Side-chain swaps in a minibinder against a DUF1292 domain-containing protein

The target is a DUF1292 domain-containing protein.

Target sequence: MIRYGDEAWAELKFTKFAYKIEKRDNQWVDVYLTVETAEATPLPLDIIDFKIMVICTHEGHPIQLVTLDEDCDCEYQLTEWEKDQINAFIRSAEINEAIKTKASLVE

Starting binder: SRELRRLASKLLQLIRAFQLKFRADNGPEAAKIFEGMEEPNIFFADDVMNNPDVAVLDAFIEKNRSVYEVFPEADRIEMRRRIIEIIEEVRAQ

Structure prediction before any mutation:
Amino acid sequence: MIRYGDEAWAELKFTKFAYKIEKRDNQWVDVYLTVETAEATPLPLDIIDFKIMVICTHEGHPIQLVTLDEDCDCEYQLTEWEKDQINAFIRSAEINEAIKTKASLVE
Amino acid sequence: SRELRRLASKLLQLIRAFQLKFRADNGPEAAKIFEGMEEPNIFFADDVMNNPDVAVLDAFIEKNRSVYEVFPEADRIEMRRRIIEIIEEVRAQ
């Protein structure tokens, strides 16, 4: 992840995702991800409770990825490779079907 | 401070909600205008909460003016109203 003003940054390799799907409204679904990273690519030490919110269409297409710490937007931004890992997870058959199923429920 | 983090995050969530509305109203091609923009500034000066609500609103709009100016006038009016509500909500906590 990249933090504005930092001289150096490192890319995270994600090894596991846990997810919670929430219907936002009639157009959007939010997928909250918690992550495990490879031992060689730890999360920044100043992060307390990291999550990624993925805003999706009801068809399961990821639109935007938002980094959170303690449920607030944080200064760390994802690299293209980190985004590719997350989008691949969201587009995997199991997760994509779970998004579409949640989107069709009346909550 | 913790208060400033909540304020910044809630205001960024509000911008994001209006960007989603813009995409829904105008289609994904029109929404590509946001892809070329700098990421919203999520941090204020530590003393910003010493200012009146209107001054905090103006500071937030100025930091994010390029995104703000894309929105139609009706959405900008509603957005300013919602920003004041968020500031008051955060101050009440």
């Amino acid at each position: 992840m990249i933090r504005y003003g930092d001289e150096a940054w490192a890319e995270l390799k994600f090894t596991k995702f846990a997810y919670k799907i929430e219907k936002r409204d009639n157009q959007w679904v939010d997928v909250y991800l918690t992550v495990e990273t490879a031992e060689a690519t730890p999360l920044p030490l100043d992060i307390i409770d990291f999550k990624i919110m993925v805003i999706c269409t009801h068809e399961g297409h990821p639109i935007q990825l938002v980094t959170l710490d303690e449920d607030c937007d944080c200064e760390y931004q994802l690299t293209e490779w980190e985004k590719d890992q997350i989008n691949a997870f969201i587009r995997s058959a199991e997760i994509n079907e779970a998004i579409k199923t949640k989107a069709s429920l009346v909550e | 401070s913790r208060e400033l983090r909540r304020l910044a995050s809630k205001l960024l969530q509000l911008i994001r909600a209006f960007q989603l509305k813009f995409r829904a109203d105008n289609g994904p091609e029109a929404a590509k205008i946001f892809e070329g923009m700098e990421e919203p500034n999520i941090f204020f000066a530590d003393d910003v909460m010493n200012n009146p609500d209107v001054a905090v609103l103006d500071a937030f709009i100025e930091k994010n003016r390029s995104v703000y100016e894309v929105f139609p006038e009706a959405d900008r009016i509603e957005m300013r109203r919602r920003i004041i509500e968020i500031i008051e909500e955060v101050r009440a906590q």

Every structure and outcome here is predicted, and nothing rests on a binding measurement.

1. Swapping R16F and E39T together sharply decreases predicted affinity. In the starting binder, R16 on helix 1 lies against target I55, Q64 and V66 and forms a salt bridge with D73, while E39 on helix 3 only grazes target Q77. The variant cannot be placed reliably on the target. Losing the charge pair is the likelier cause, though the swaps are not separated.

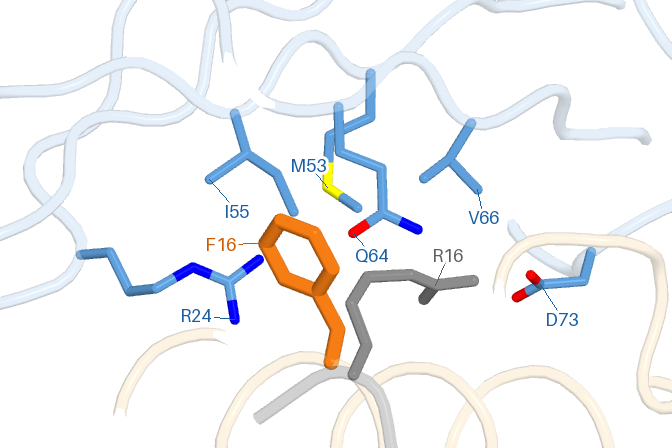
R16F overlaid on the earlier pose, with the old side chain gray, the new one orange, and target residues including I55, Q64, V66 and D73 blue. Only one of the repeated predictions is pictured each time, with dashes for its possible hydrogen bonds; the description keeps to bonds found in a majority of the models.

2. S9H is predicted to be severely damaging. The small binder serine sits against target C72 and hydrogen-bonds to both the backbone and side chain of D73. A histidine ring probably cannot fit there and reproduce those bonds.

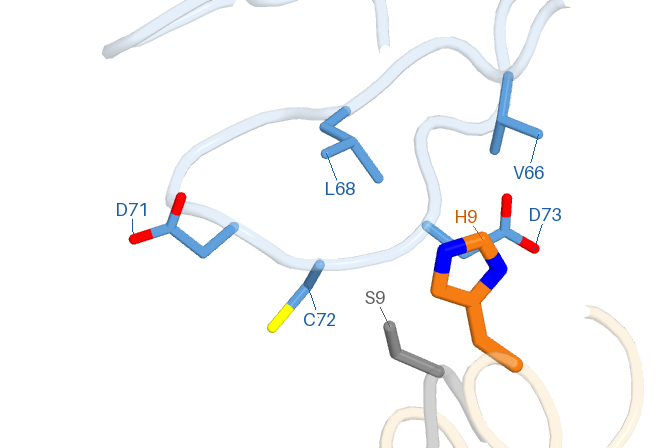
S9H beside target D71, C72 and D73.

3. The L20F design ranks far worse. Binder L20, further along helix 1, nestles among target R24, W28 and I55. Phenylalanine is also hydrophobic, so the loss suggests that this patch selects for shape, preferring a branched chain to a larger, flat ring.

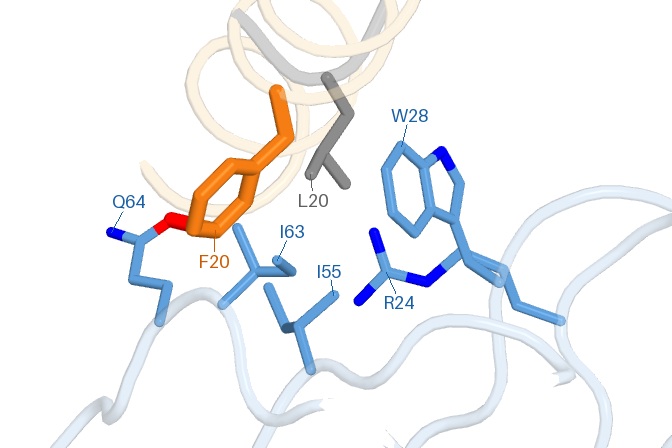
L20F among target R24, W28 and I55.

4. With Q13N and L20E, the binder underperforms badly in silico. Its Q13 has only glancing contact with target D71 and D73. Suspicion therefore falls on L20E, which would put a carboxylate against the nonpolar surfaces of target W28 and I55.

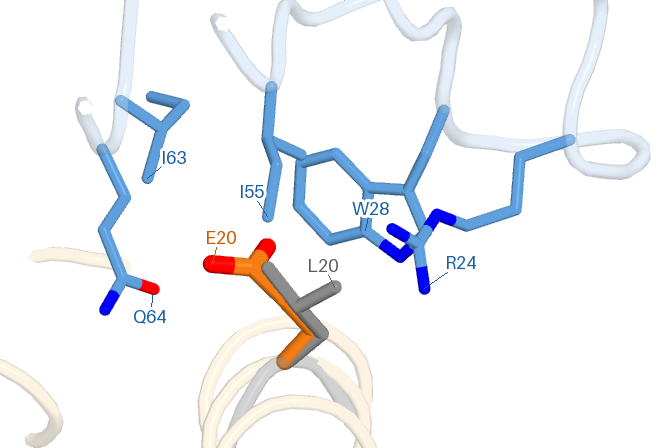
L20E on the earlier pose, near target R24, W28 and I55.

5. Pairing A24L with E39H gives a design far inferior by the score. Both original residues are peripheral: binder A24 brushes target Q27 and W28, and binder E39 brushes target Q77. Such light contacts do not reveal which swap does the harm.

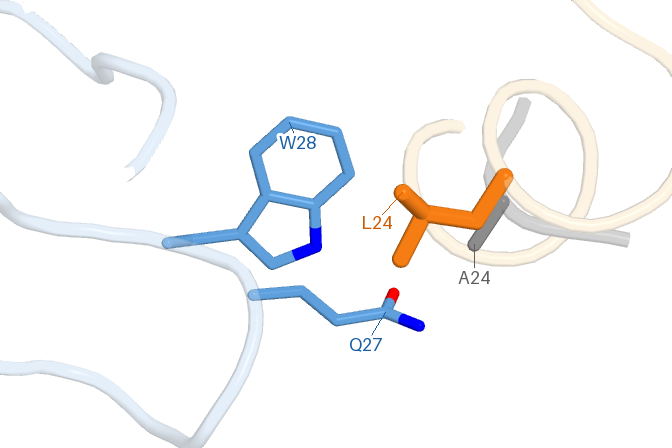
A24L on the earlier pose, beside target Q27 and W28.

6. R6Q alone greatly decreases predicted affinity. Binder R6 scarcely reaches target C72, so direct contact does not explain the result. Its positive charge may help at a distance, since the target loop from D69 to E75 is strongly acidic.

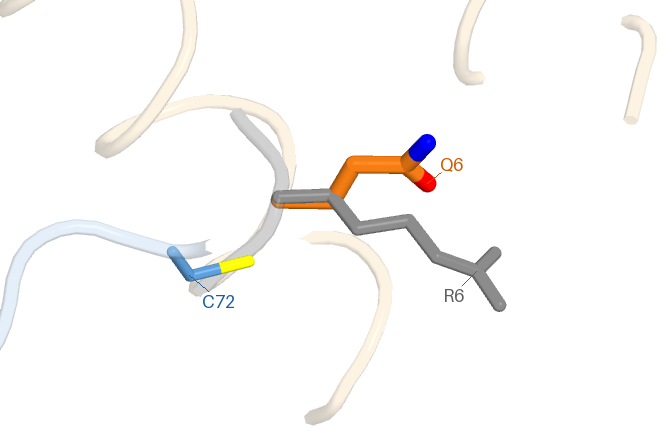
R6Q on the earlier pose, next to target C72.

7. The design carrying S9R and A24L ranks much worse. Arginine might seem suited to an acidic loop, but it is probably too long to replace the serine's close hydrogen bonds with target D73. A24L may also contribute.

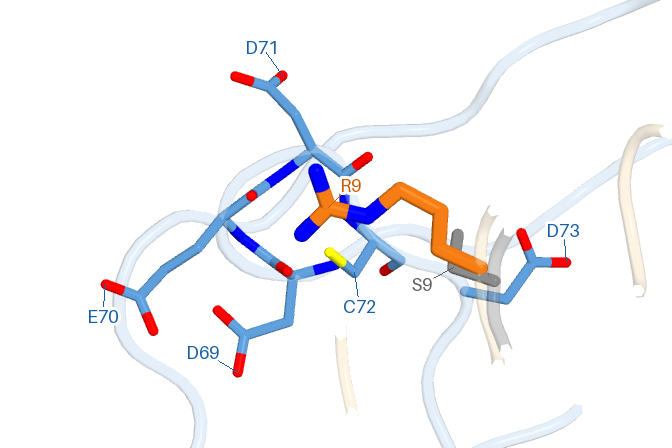
S9R on the earlier pose, along target residues D69 to D73.

8. E39D with F43V is predicted to be highly damaging. Binder F43 rests against target E75, and binder E39 lies at the edge of target Q77. Both swaps shorten side chains, which could leave helix 3 with too little reach.

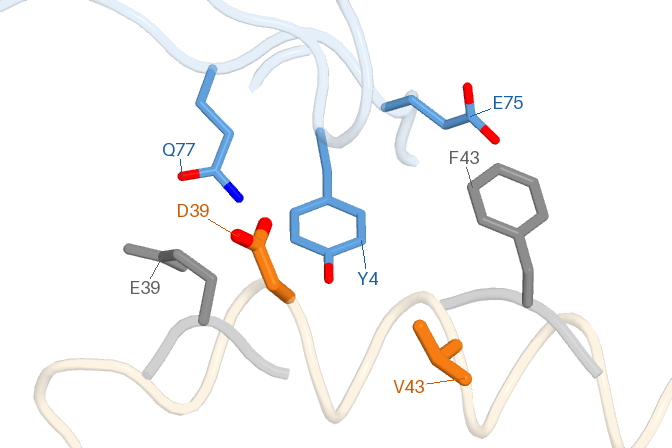
F43V and E39D on the earlier pose, with target Y4, E75 and Q77.

9. I42A underperforms in silico by a wide margin. Binder I42 only skims target D73 and E75, yet the alanine variant has no dependable modelled placement. Side-chain bulk may support this face of helix 3, but the contacts leave the size of the loss unexplained.

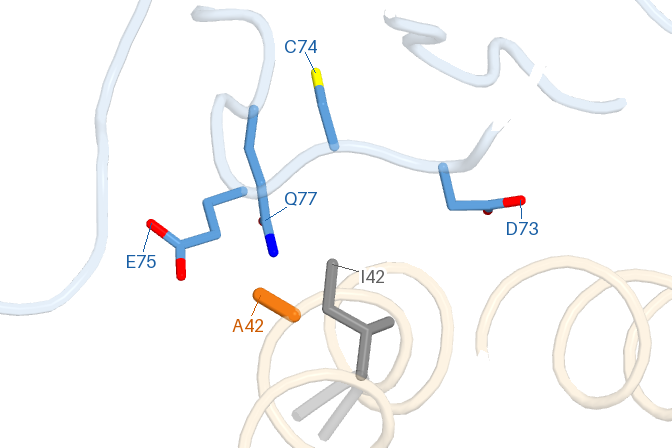
I42A on the earlier pose, near target D73, C74 and E75.

10. Predicted affinity decreases steeply with R5M and I42V. Binder R5 hydrogen-bonds to the backbone of target D69 and pairs with the charge of E70, and a methionine side chain can do neither. Because trimming binder I42 is costly in design 9, valine may share the blame.

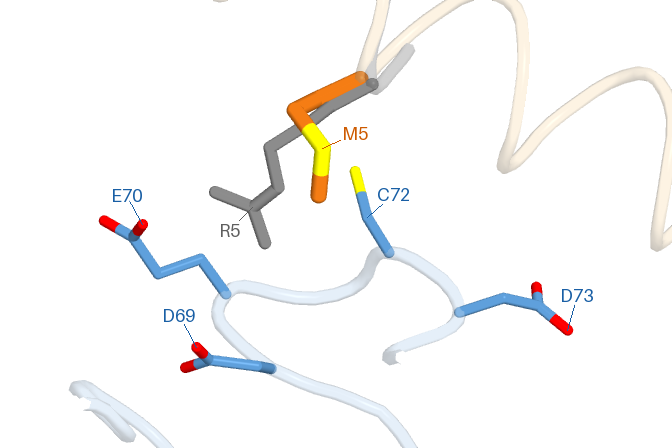
R5M on the earlier pose, facing target D69, E70 and C72.

11. E38S outperforms the starting binder in silico and becomes the working design. Neither glutamate nor serine at this helix 3 position keeps a steady contact with the target. Removing a negative charge may ease repulsion from an acidic partner, although no contact demonstrates this.

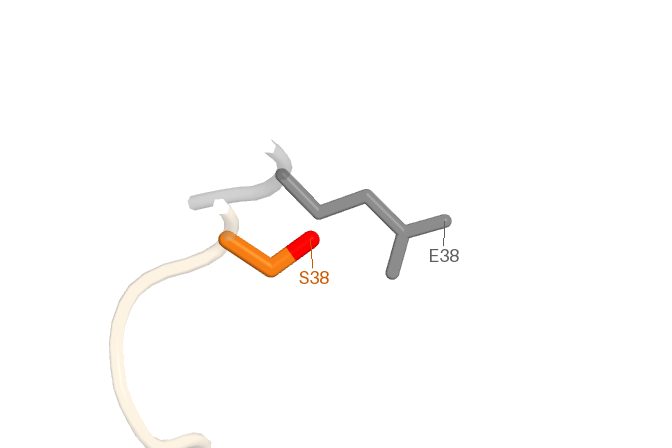
E38S, with no target residue close enough to be drawn.

12. Adding R16K and A24G makes the design rank far worse. Lysine keeps the charge of binder R16 but lacks its reach and flat guanidinium group, which may be needed to meet target D73 while covering I55, Q64 and V66. Glycine removes the binder A24 methyl group, now resting on target Q27, and tends to loosen helices. Either swap could be responsible.

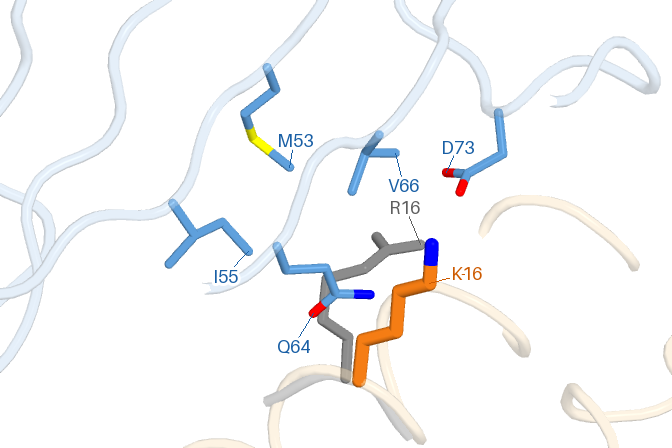
R16K on the earlier pose, with target I55, Q64, V66 and D73.

13. I42H is predicted to be tolerated, ranking about level with the working design. Histidine, like isoleucine, makes only passing contact with target E75. Set beside I42A, this suggests that bulk matters more here than hydrophobicity. The working design is unchanged.

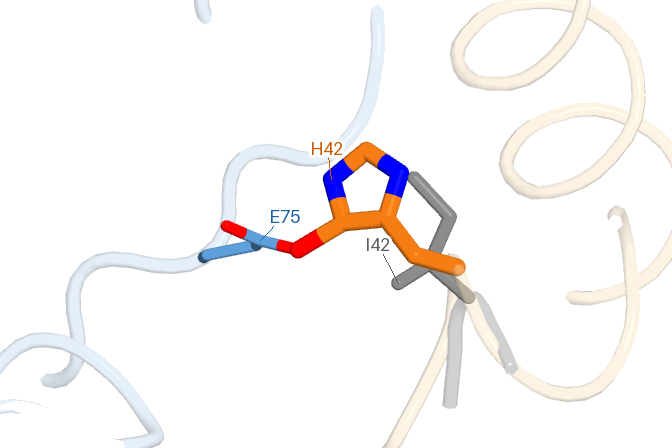
I42H beside target E75.

14. A24L on its own is far inferior by the score. Binder A24 fits against target Q27, whereas the leucine variant settles into no reliable complex. Leucine's branched shape may suit this edge poorly, and the swap could have been enough to undermine designs 5 and 7.

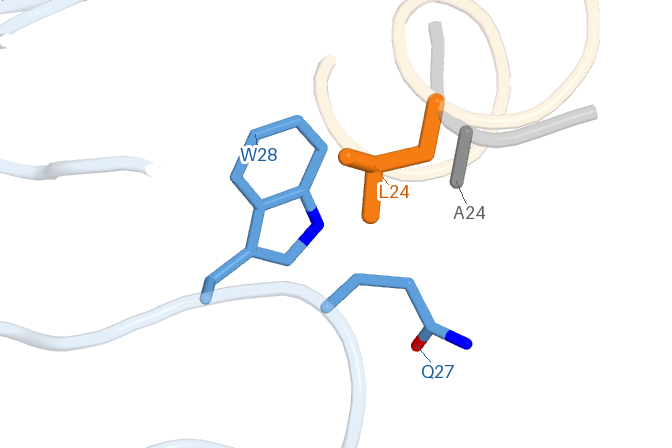
A24L overlaid on the earlier pose, with target Q27 and W28.

15. D46R greatly increases predicted affinity and joins E38S in the working design. Binder D46 has no lasting target contact, but arginine forms a salt bridge with target E75, plausibly turning repulsion into attraction. Elsewhere, binder E39 and I42 now lean on target Y4, and binder R5 regains the salt bridge to target E70 seen in the starting complex.

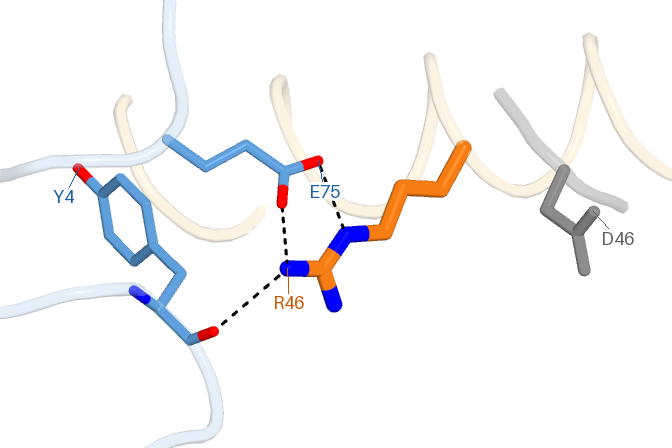
D46R with the old binder laid onto the new pose, near target Y4 and E75.

16. L12Y combined with L20W underperforms heavily in silico. Binder L12 lies against target D73, and binder L20 fills the patch formed by target R24, W28 and I55. Large aromatic rings probably crowd these sites. That agrees with L20F, although it leaves the effect of L12Y unknown.

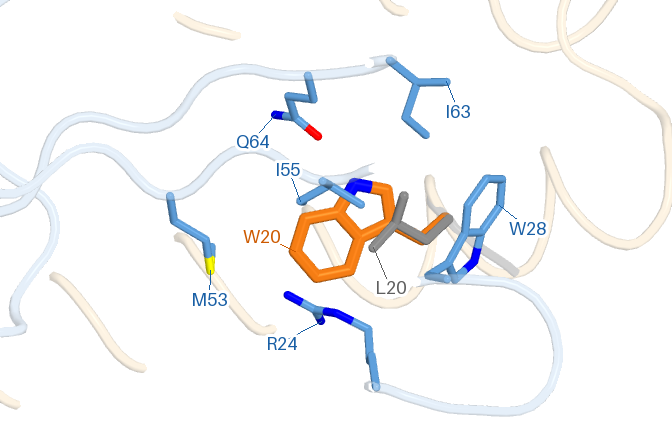
L20W on the earlier pose, among target R24, W28, I55 and I63.

17. R5K together with I42H is predicted to be advantageous, and both enter the working design. Binder K5 gives up arginine's backbone hydrogen bond but keeps the salt bridges to target D69 and E70 and lies along D69 and C72. Binder H42 stays against target Y4 and hydrogen-bonds to E75, which isoleucine's side chain cannot do. Binder S38 also gains a hydrogen bond to target Y4, and binder F43 meets target G5. I42H was neutral before R46 was present, so neither swap can take sole credit.

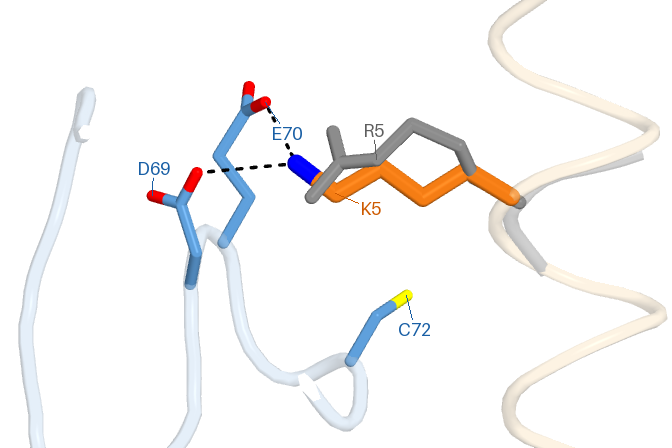
R5K with target D69, E70 and C72.

18. A24Y leaves predicted affinity about the same and is not kept. Tyrosine retains the contact with target Q27 and extends to W28, without evident benefit. Size alone therefore cannot explain the A24L result. A flat ring may fit where leucine does not, or the intervening swaps may make the interface more forgiving.

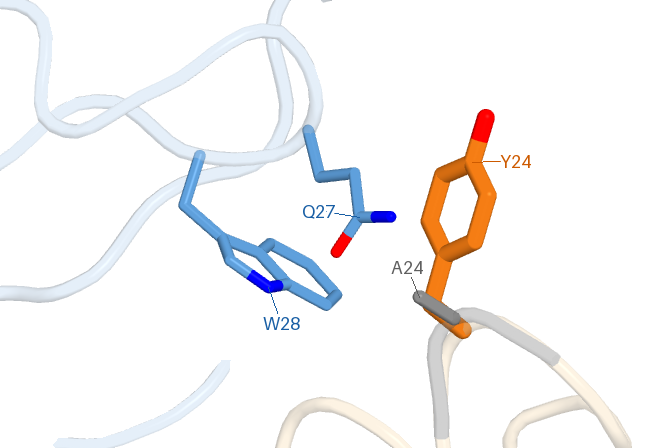
A24Y next to target Q27 and W28.

19. S38E, which restores the starting residue, ranks about the same, so serine stays. Binder S38 touches and hydrogen-bonds to target Y4, while glutamate bonds to target Q64 instead. One interaction may offset the other, and the advantage of serine in design 11 appears to depend on the surrounding sequence.

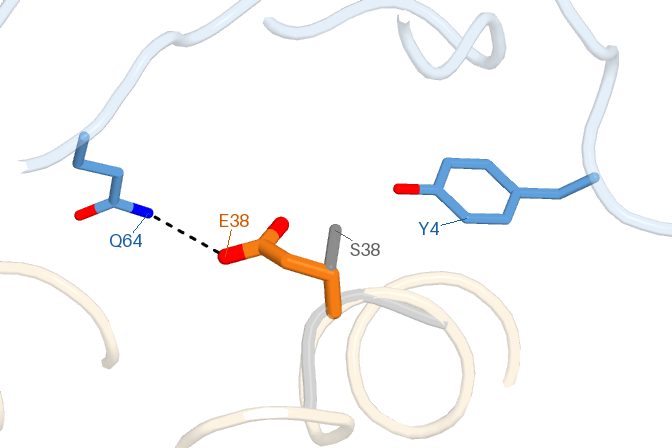
S38E with target Y4 and Q64.

The best design overall is design 17, which carries R5K, E38S, I42H and D46R. It ranks far better than the start, and its interface is predicted with confidence.

Final binder: SRELKRLASKLLQLIRAFQLKFRADNGPEAAKIFEGMSEPNHFFARDVMNNPDVAVLDAFIEKNRSVYEVFPEADRIEMRRRIIEIIEEVRAQ

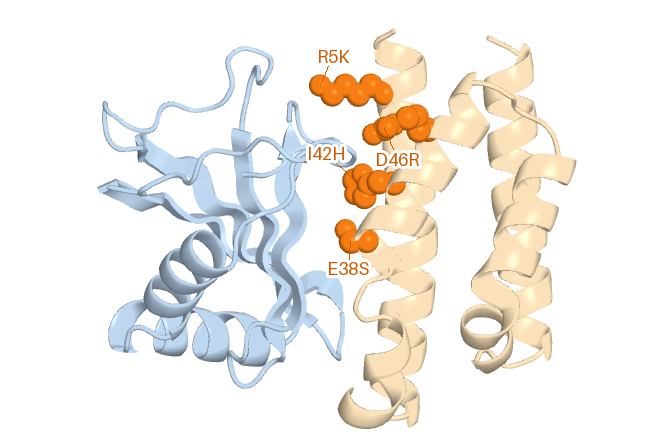
The whole final complex, with the target pale blue, the binder pale orange, and side chains that differ from the start as orange spheres.

The predictions favor a binder whose helix 1 meets the target's acidic loop with positive charge and closely fitted hydrogen bonds. That means lysine or arginine at binder position 5 for target D69 and E70, arginine retained at 6, a small serine at 9, and arginine at 16 for target D73, which binder L12 also contacts. Further along, they favor leucine at binder position 20 against target R24, W28 and I55, with binder R23 covering target W28 and I63. Alanine suffices at binder position 24, and tyrosine is tolerated in the final sequence.

On helix 3, the predictions favor side chains that engage target Y4 and E75. Arginine at binder position 46 gives the clearest gain, accompanied by histidine at 42 and phenylalanine at 43, while position 38 accepts serine or glutamate once these are in place. The binder swaps to avoid are those that remove positive charge near the acidic loop, enlarge S9 or L20, put leucine at 24, or cut position 42 down to alanine.